# Antibody Fv variants against a lactococcin 972 family bacteriocin

The target is a Streptococcus bacteriocin of the lactococcin 972 family: MKKSIKKIITTSLLALTLAGAGGSIVSAATVWYKGTAVYWDYGRTAGLWSYSNVQSSVYEHSATANGAFSGWESPGVEARVSKFIGTGTAECYWNCR

Starting Fv, with heavy (HC) and light (LC) chains each numbered sequentially: VH: EVQLVQSGAEVKKPGSSVKVSCKASGGTFSDSSFSWVRQAPGQGLEWMGGIVPDPGTTNYAQKFQGRVTITADESTSTAYMELSSLRSEDTAVYYCARLEGDYDEYNKPSWGQGTLVTVSS VL: NFMLTQPHSVSESPGKTVTISCTRSSGKGKGQPYYWYQQRPGSAPTTVIYRNDERPSGVPDRFSGSIDSSSNSASLTISGLKTEDEADYYCQSEDIFTNYHVFGGGTKLTVL

All structures and binding effects here are computed estimates, untested by experiment.

## HC p.Val52Leu + HC p.Asp102Leu + LC p.Phe97Tyr

Consider HC p.Val52Leu + HC p.Asp102Leu + LC p.Phe97Tyr. Relative to the starting design, our initial reference, predicted affinity is lowered. Neither design docks reliably, so contacts cannot tell us whether the CDR-H2, CDR-H3 or CDR-L3 edit is responsible.

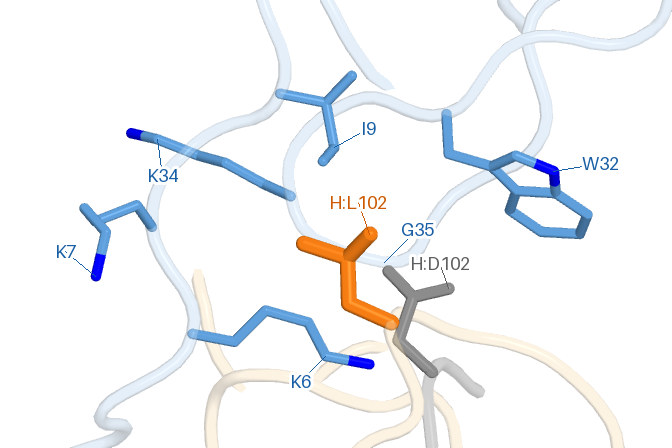
HC p.Asp102Leu is shown with the old side chain gray, the new one orange, and target residues including Lys6, Trp32 and Lys34 blue. These views use one predicted model apiece and draw its polar contacts as dashes; some don't hold up in repeat predictions, and the text doesn't count them.

## LC p.Ile96Val

Swapped into the reference, LC p.Ile96Val leaves predicted binding about the same and is set aside. This CDR-L3 side chain stays hydrophobic and branched, one carbon smaller, and the binder's placement stays uncertain.

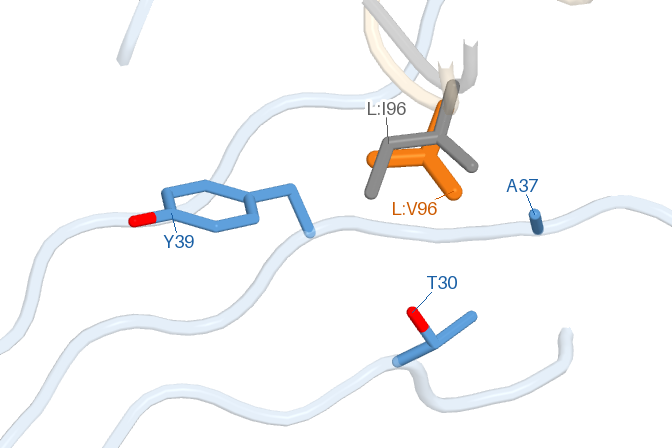
LC p.Ile96Val appears with target Thr30, Ala37 and Tyr39.

## LC p.Lys30Ala

So, LC p.Lys30Ala versus the reference: they are predicted to bind about equally. The edit removes a positive charge from CDR-L1, and the alanine finds no consistent partner on the target. Lysine stays.

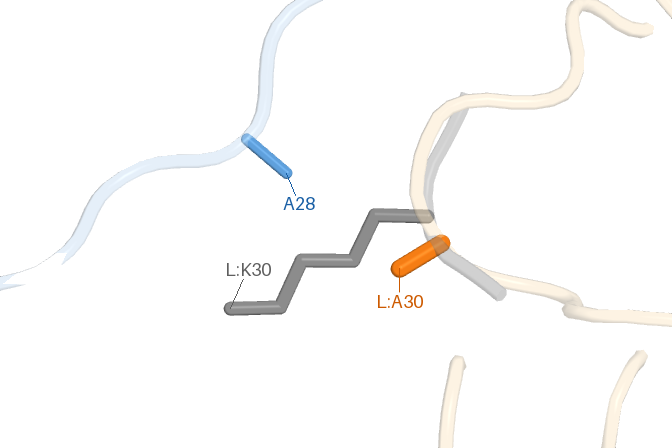
LC p.Lys30Ala appears with target Ala28.

## HC p.Leu99Lys

The HC p.Leu99Lys edit boosts predicted affinity, giving a new reference. Where the leucine design has no reliable placement, this CDR-H3 lysine rests against target Gly35. Glycine leaves its backbone accessible, so lysine's long stem may lie against it while the charged tip stays solvated.

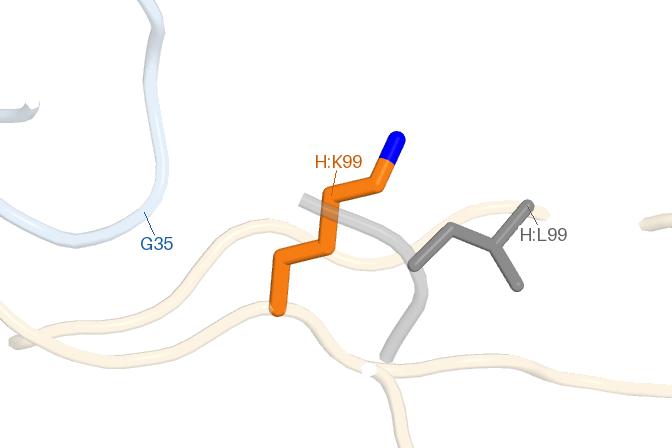
HC p.Leu99Lys appears with target Gly35, the old binder overlaid on the new pose.

## HC p.Asp102Thr

For HC p.Asp102Thr, predicted affinity holds steady, and the reference stands. In CDR-H3, the aspartate grazes target Thr11, Trp32, Tyr33 and Lys34, whereas threonine only brushes Ile5. HC Lys99 leaves target Gly35, and HC Tyr103 loses its packing against target Leu14 and its backbone hydrogen bond with Trp32, at no evident cost.

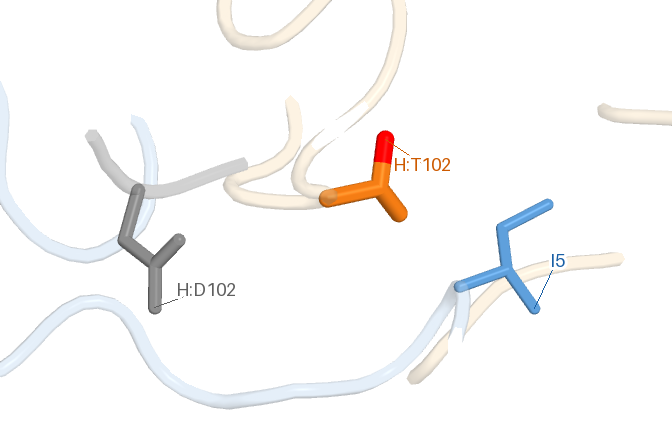
HC p.Asp102Thr appears with target Ile5, the old binder overlaid on the new pose.

## LC p.Tyr35Leu

Consider LC p.Tyr35Leu. Relative to the reference, modelled affinity is lowered. The CDR-L1 tyrosine lightly touches target Trp32, and with leucine the binding orientation becomes uncertain. The ring or its hydroxyl may matter more than that light contact suggests.

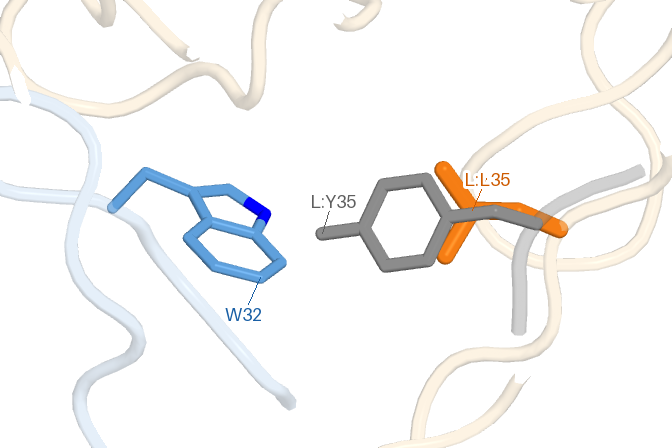
LC p.Tyr35Leu appears with target Trp32.

## HC p.Lys99Asn + HC p.Glu100Val + HC p.Asp104Val

Swapped in together, HC p.Lys99Asn + HC p.Glu100Val + HC p.Asp104Val hardly alter predicted binding and are not kept. HC Asn99 only skims target Gly35, as HC position 100 does before and after, and HC Val104 gives up a salt bridge to target Lys6. HC Gly101 loses its backbone bonds to target Lys34 and Gly35, while HC Tyr103 shifts from target Leu14 to Ile9. The contacts do not explain why these losses are tolerated.

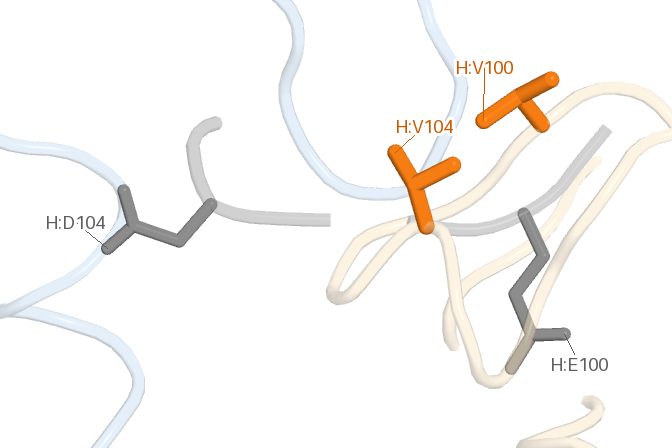
HC p.Glu100Val + HC p.Asp104Val appear with the old binder overlaid on the new pose and no target residue near enough to draw.

## HC p.Asp102Gly + LC p.Glu54Lys + LC p.Tyr100Ala

So, HC p.Asp102Gly + LC p.Glu54Lys + LC p.Tyr100Ala versus the reference: the variant is predicted to bind more weakly. HC Gly102 gains a backbone hydrogen bond with target Lys34, and HC Tyr103 meets target Tyr33. Neither LC position engages the target steadily, before or after. The losses at HC Lys99 and Tyr103 match those tolerated with HC p.Asp102Thr, so the cause remains unclear.

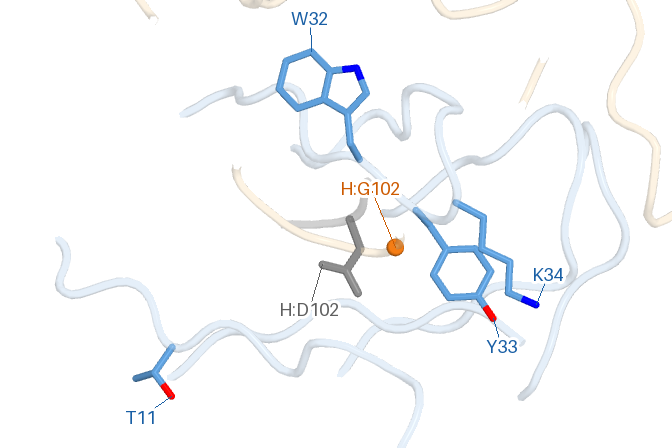
HC p.Asp102Gly appears with target Thr11, Trp32, Tyr33 and Lys34.

## LC p.Glu54Arg

The LC p.Glu54Arg edit spares predicted affinity, leaving the reference in place. Neither side chain at this CDR-L2 position holds onto the target, which may explain why charge reversal is tolerated. HC Lys99 and Tyr103 again lose their packing against target Gly35 and Leu14.

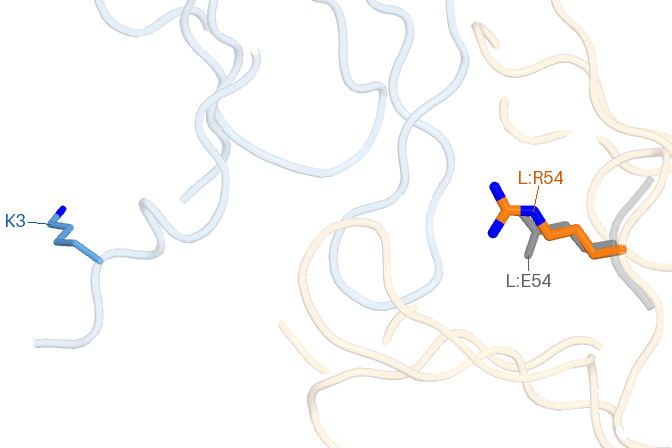
LC p.Glu54Arg appears with target Lys3.

## LC p.Tyr35Arg

For LC p.Tyr35Arg, predicted affinity declines. Tyrosine's light contact with target Trp32 gives way to an unsettled complex. Since both hydrophobic leucine and charged arginine fall short, the site probably prefers tyrosine's flat shape or its hydroxyl.

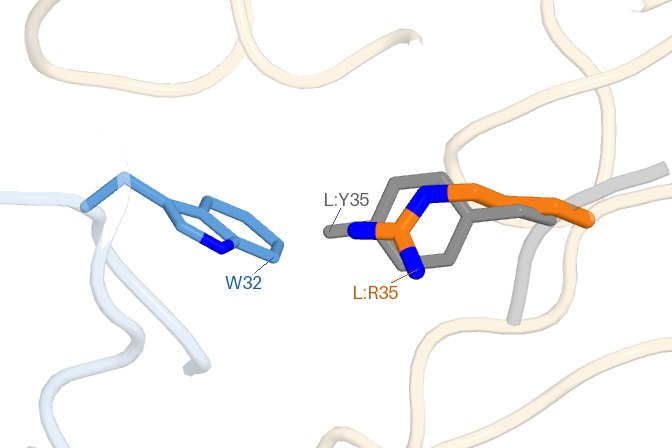
LC p.Tyr35Arg appears with target Trp32.

## HC p.Ser33Asp

Consider HC p.Ser33Asp. Relative to the reference, expected affinity is lowered. The CDR-H1 serine hydrogen-bonds to the backbone of target Gly35, whereas the aspartate variant cannot be placed reliably. A larger, charged group may fit poorly so close to that backbone.

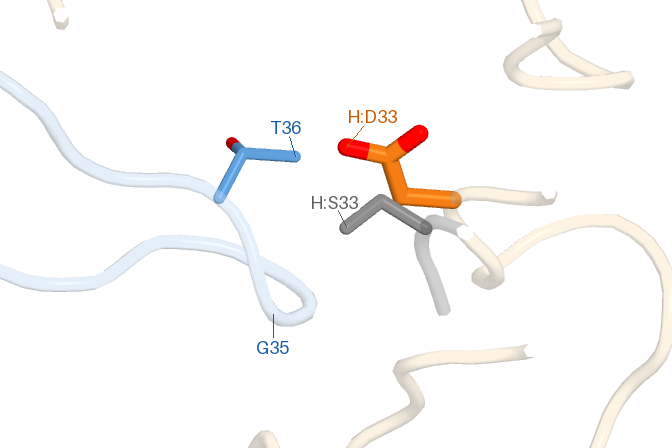
HC p.Ser33Asp appears with target Gly35 and Thr36.

## HC p.Gly101Gln + HC p.Asp102Glu + LC p.Lys30Phe

Swapped into the reference, HC p.Gly101Gln + HC p.Asp102Glu + LC p.Lys30Phe impair predicted binding. Beforehand, HC Gly101 bonds backbone to backbone with target Lys34 and Gly35, HC Asp102 makes glancing contacts, and LC Lys30 lies against target Ala28. Afterwards, no dependable arrangement emerges. Replacing glycine could obstruct the close backbone approach, but that edit is not tested alone.

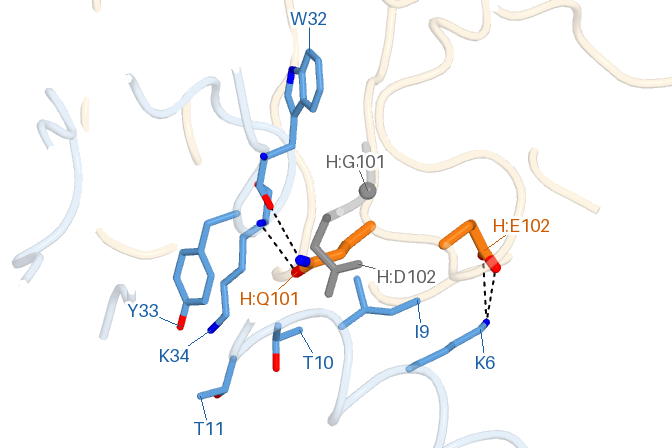
HC p.Gly101Gln + HC p.Asp102Glu appear with target residues including Trp32, Tyr33 and Lys34.

## LC p.Gly31Tyr

So, LC p.Gly31Tyr versus the reference: predicted binding is about the same, and glycine stays. The CDR-L1 backbone keeps its hydrogen bond to target Thr30, and the new ring reaches target Ala28 and Tyr39. That gain may be offset as HC Lys99 leaves target Gly35 and HC Tyr103 loses its Leu14 packing and Trp32 backbone bond.

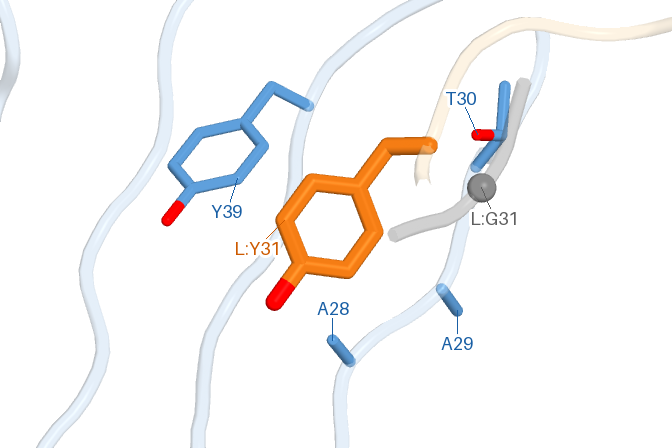
LC p.Gly31Tyr appears with target Ala28, Ala29, Thr30 and Tyr39.

## LC p.Thr98Tyr

The LC p.Thr98Tyr edit spares computed affinity and is not carried forward. Neither residue at this CDR-L3 position makes lasting target contact, so the extra bulk seems to go unused. HC Tyr103 again parts from target Leu14 without apparent penalty.

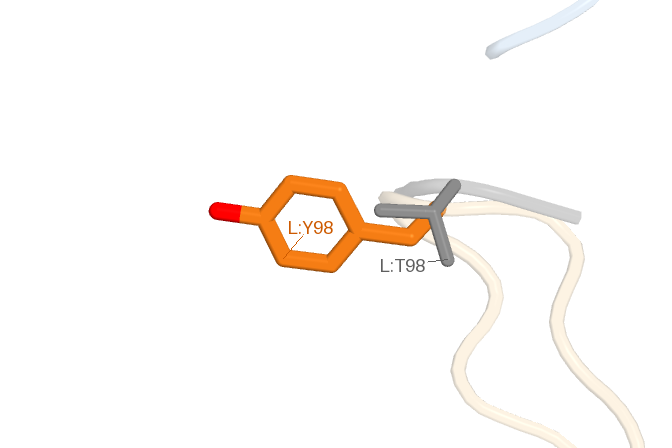
LC p.Thr98Tyr appears with no target residue near enough to draw.

## LC p.Gln32Thr

For LC p.Gln32Thr, predicted affinity declines. The glutamine only brushes target Thr30, yet threonine leaves the docking uncertain. So slight a contact explains little, though a β-branched residue might reshape CDR-L1.

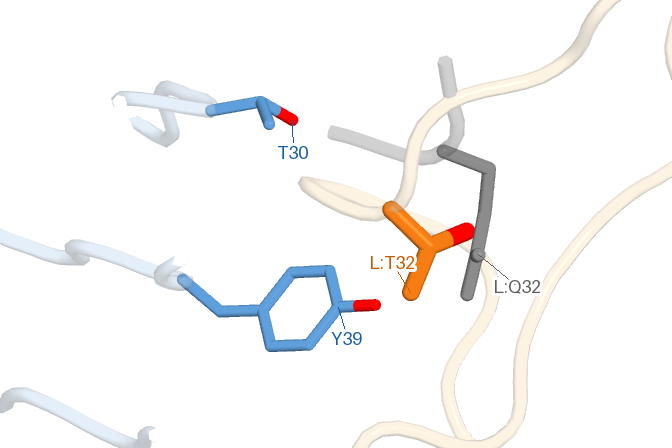
LC p.Gln32Thr appears with target Thr30 and Tyr39.

## HC p.Tyr103Asp

Consider HC p.Tyr103Asp. Predicted affinity is raised greatly, and this variant becomes the reference. Tyrosine leans on target Leu14, while aspartate sits against target Val31, keeps the backbone pairing with Trp32 and adds a side-chain hydrogen bond to the Trp32 backbone.

HC Tyr106 now settles against target Trp32 and Gly35, although HC Ser33 loses its bond to Gly35. A short hydrogen-bond acceptor plausibly suits this exposed strand better than a bulky ring, letting CDR-H3 seat more closely.

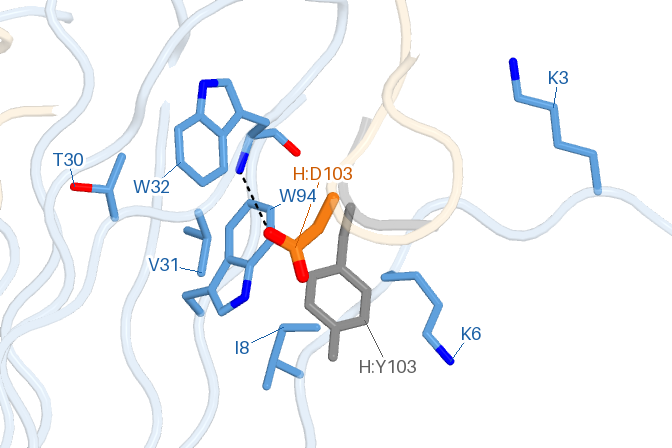
HC p.Tyr103Asp appears with target residues including Lys3, Lys6, Val31 and Trp32.

## HC p.Pro55Asn + HC p.Glu105Asp + LC p.Ile96Val

Swapped into the reference, HC p.Pro55Asn + HC p.Glu105Asp + LC p.Ile96Val boost predicted binding and are all kept. In CDR-H2, proline's packing against target Val58 and Tyr59 becomes an asparagine hydrogen bond to the Val58 backbone. HC Asp54 trades its backbone bond to target Tyr59 for a side-chain bond and packing, and LC Lys30 regains target Ala28.

HC position 105 still has no regular partner, and LC Val96 meets target Ala37 and Tyr39 just as isoleucine does. The contacts change most around CDR-H2, but no single edit can be credited.

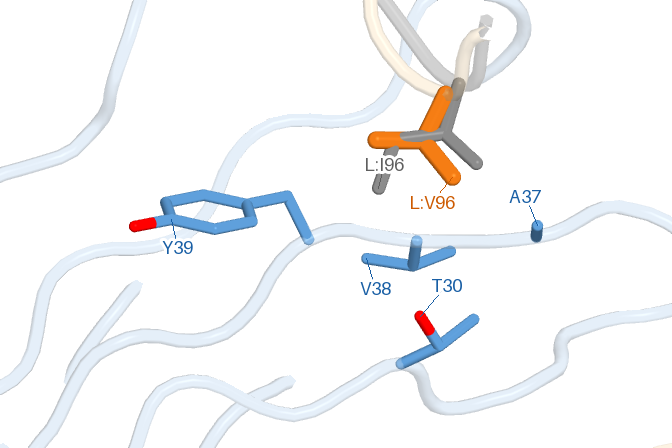
LC p.Ile96Val appears with target Thr30, Ala37, Val38 and Tyr39.

## HC p.Pro55Asn + HC p.Leu99Lys + HC p.Tyr103Asp + HC p.Glu105Asp + LC p.Ile96Val

The best design overall combines these edits, has a confidently modelled interface, and is predicted to bind far better than the start: VH: EVQLVQSGAEVKKPGSSVKVSCKASGGTFSDSSFSWVRQAPGQGLEWMGGIVPDNGTTNYAQKFQGRVTITADESTSTAYMELSSLRSEDTAVYYCARKEGDDDDYNKPSWGQGTLVTVSS VL: NFMLTQPHSVSESPGKTVTISCTRSSGKGKGQPYYWYQQRPGSAPTTVIYRNDERPSGVPDRFSGSIDSSSNSASLTISGLKTEDEADYYCQSEDVFTNYHVFGGGTKLTVL

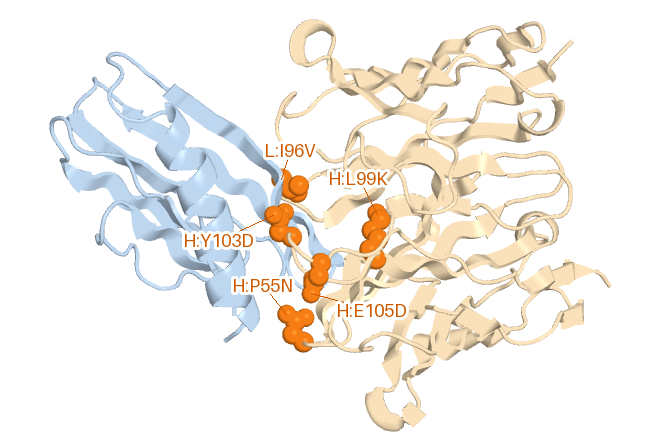
The whole complex shows the target in pale blue, the binder in pale orange, and side chains that differ from the start as orange spheres.

The predictions favor a CDR-H3 that follows the target's backbone from Val31 to Gly35. The clearest single-edit evidence supports a short, polar aspartate at HC 103 and lysine over leucine at HC 99. In the final model, HC Gly101 supplies backbone hydrogen bonds, aromatic HC Tyr106 covers target Trp32 and Gly35, and HC Asp102 forms a salt bridge with target Lys3.

On one flank, the models favor a CDR-H2 with polar groups beside its packing residues. HC Asp54 pairs with target Lys34 and Tyr59, HC Asn55 bonds to the backbone of target Val58, and HC Val52 and Thr57 rest against that valine. On the other, LC Pro33, Tyr35 and Arg51 surround target Trp32, the tyrosine hydrogen-bonding to it, while hydrophobic LC Val96 and Phe97 cover target Tyr39.

The predictions argue against leucine or arginine at LC 35, aspartate at HC 33 and threonine at LC 32, and more tentatively against enlarging HC Gly101. Adding a tyrosine ring at LC 31 or LC 98 brings no predicted gain.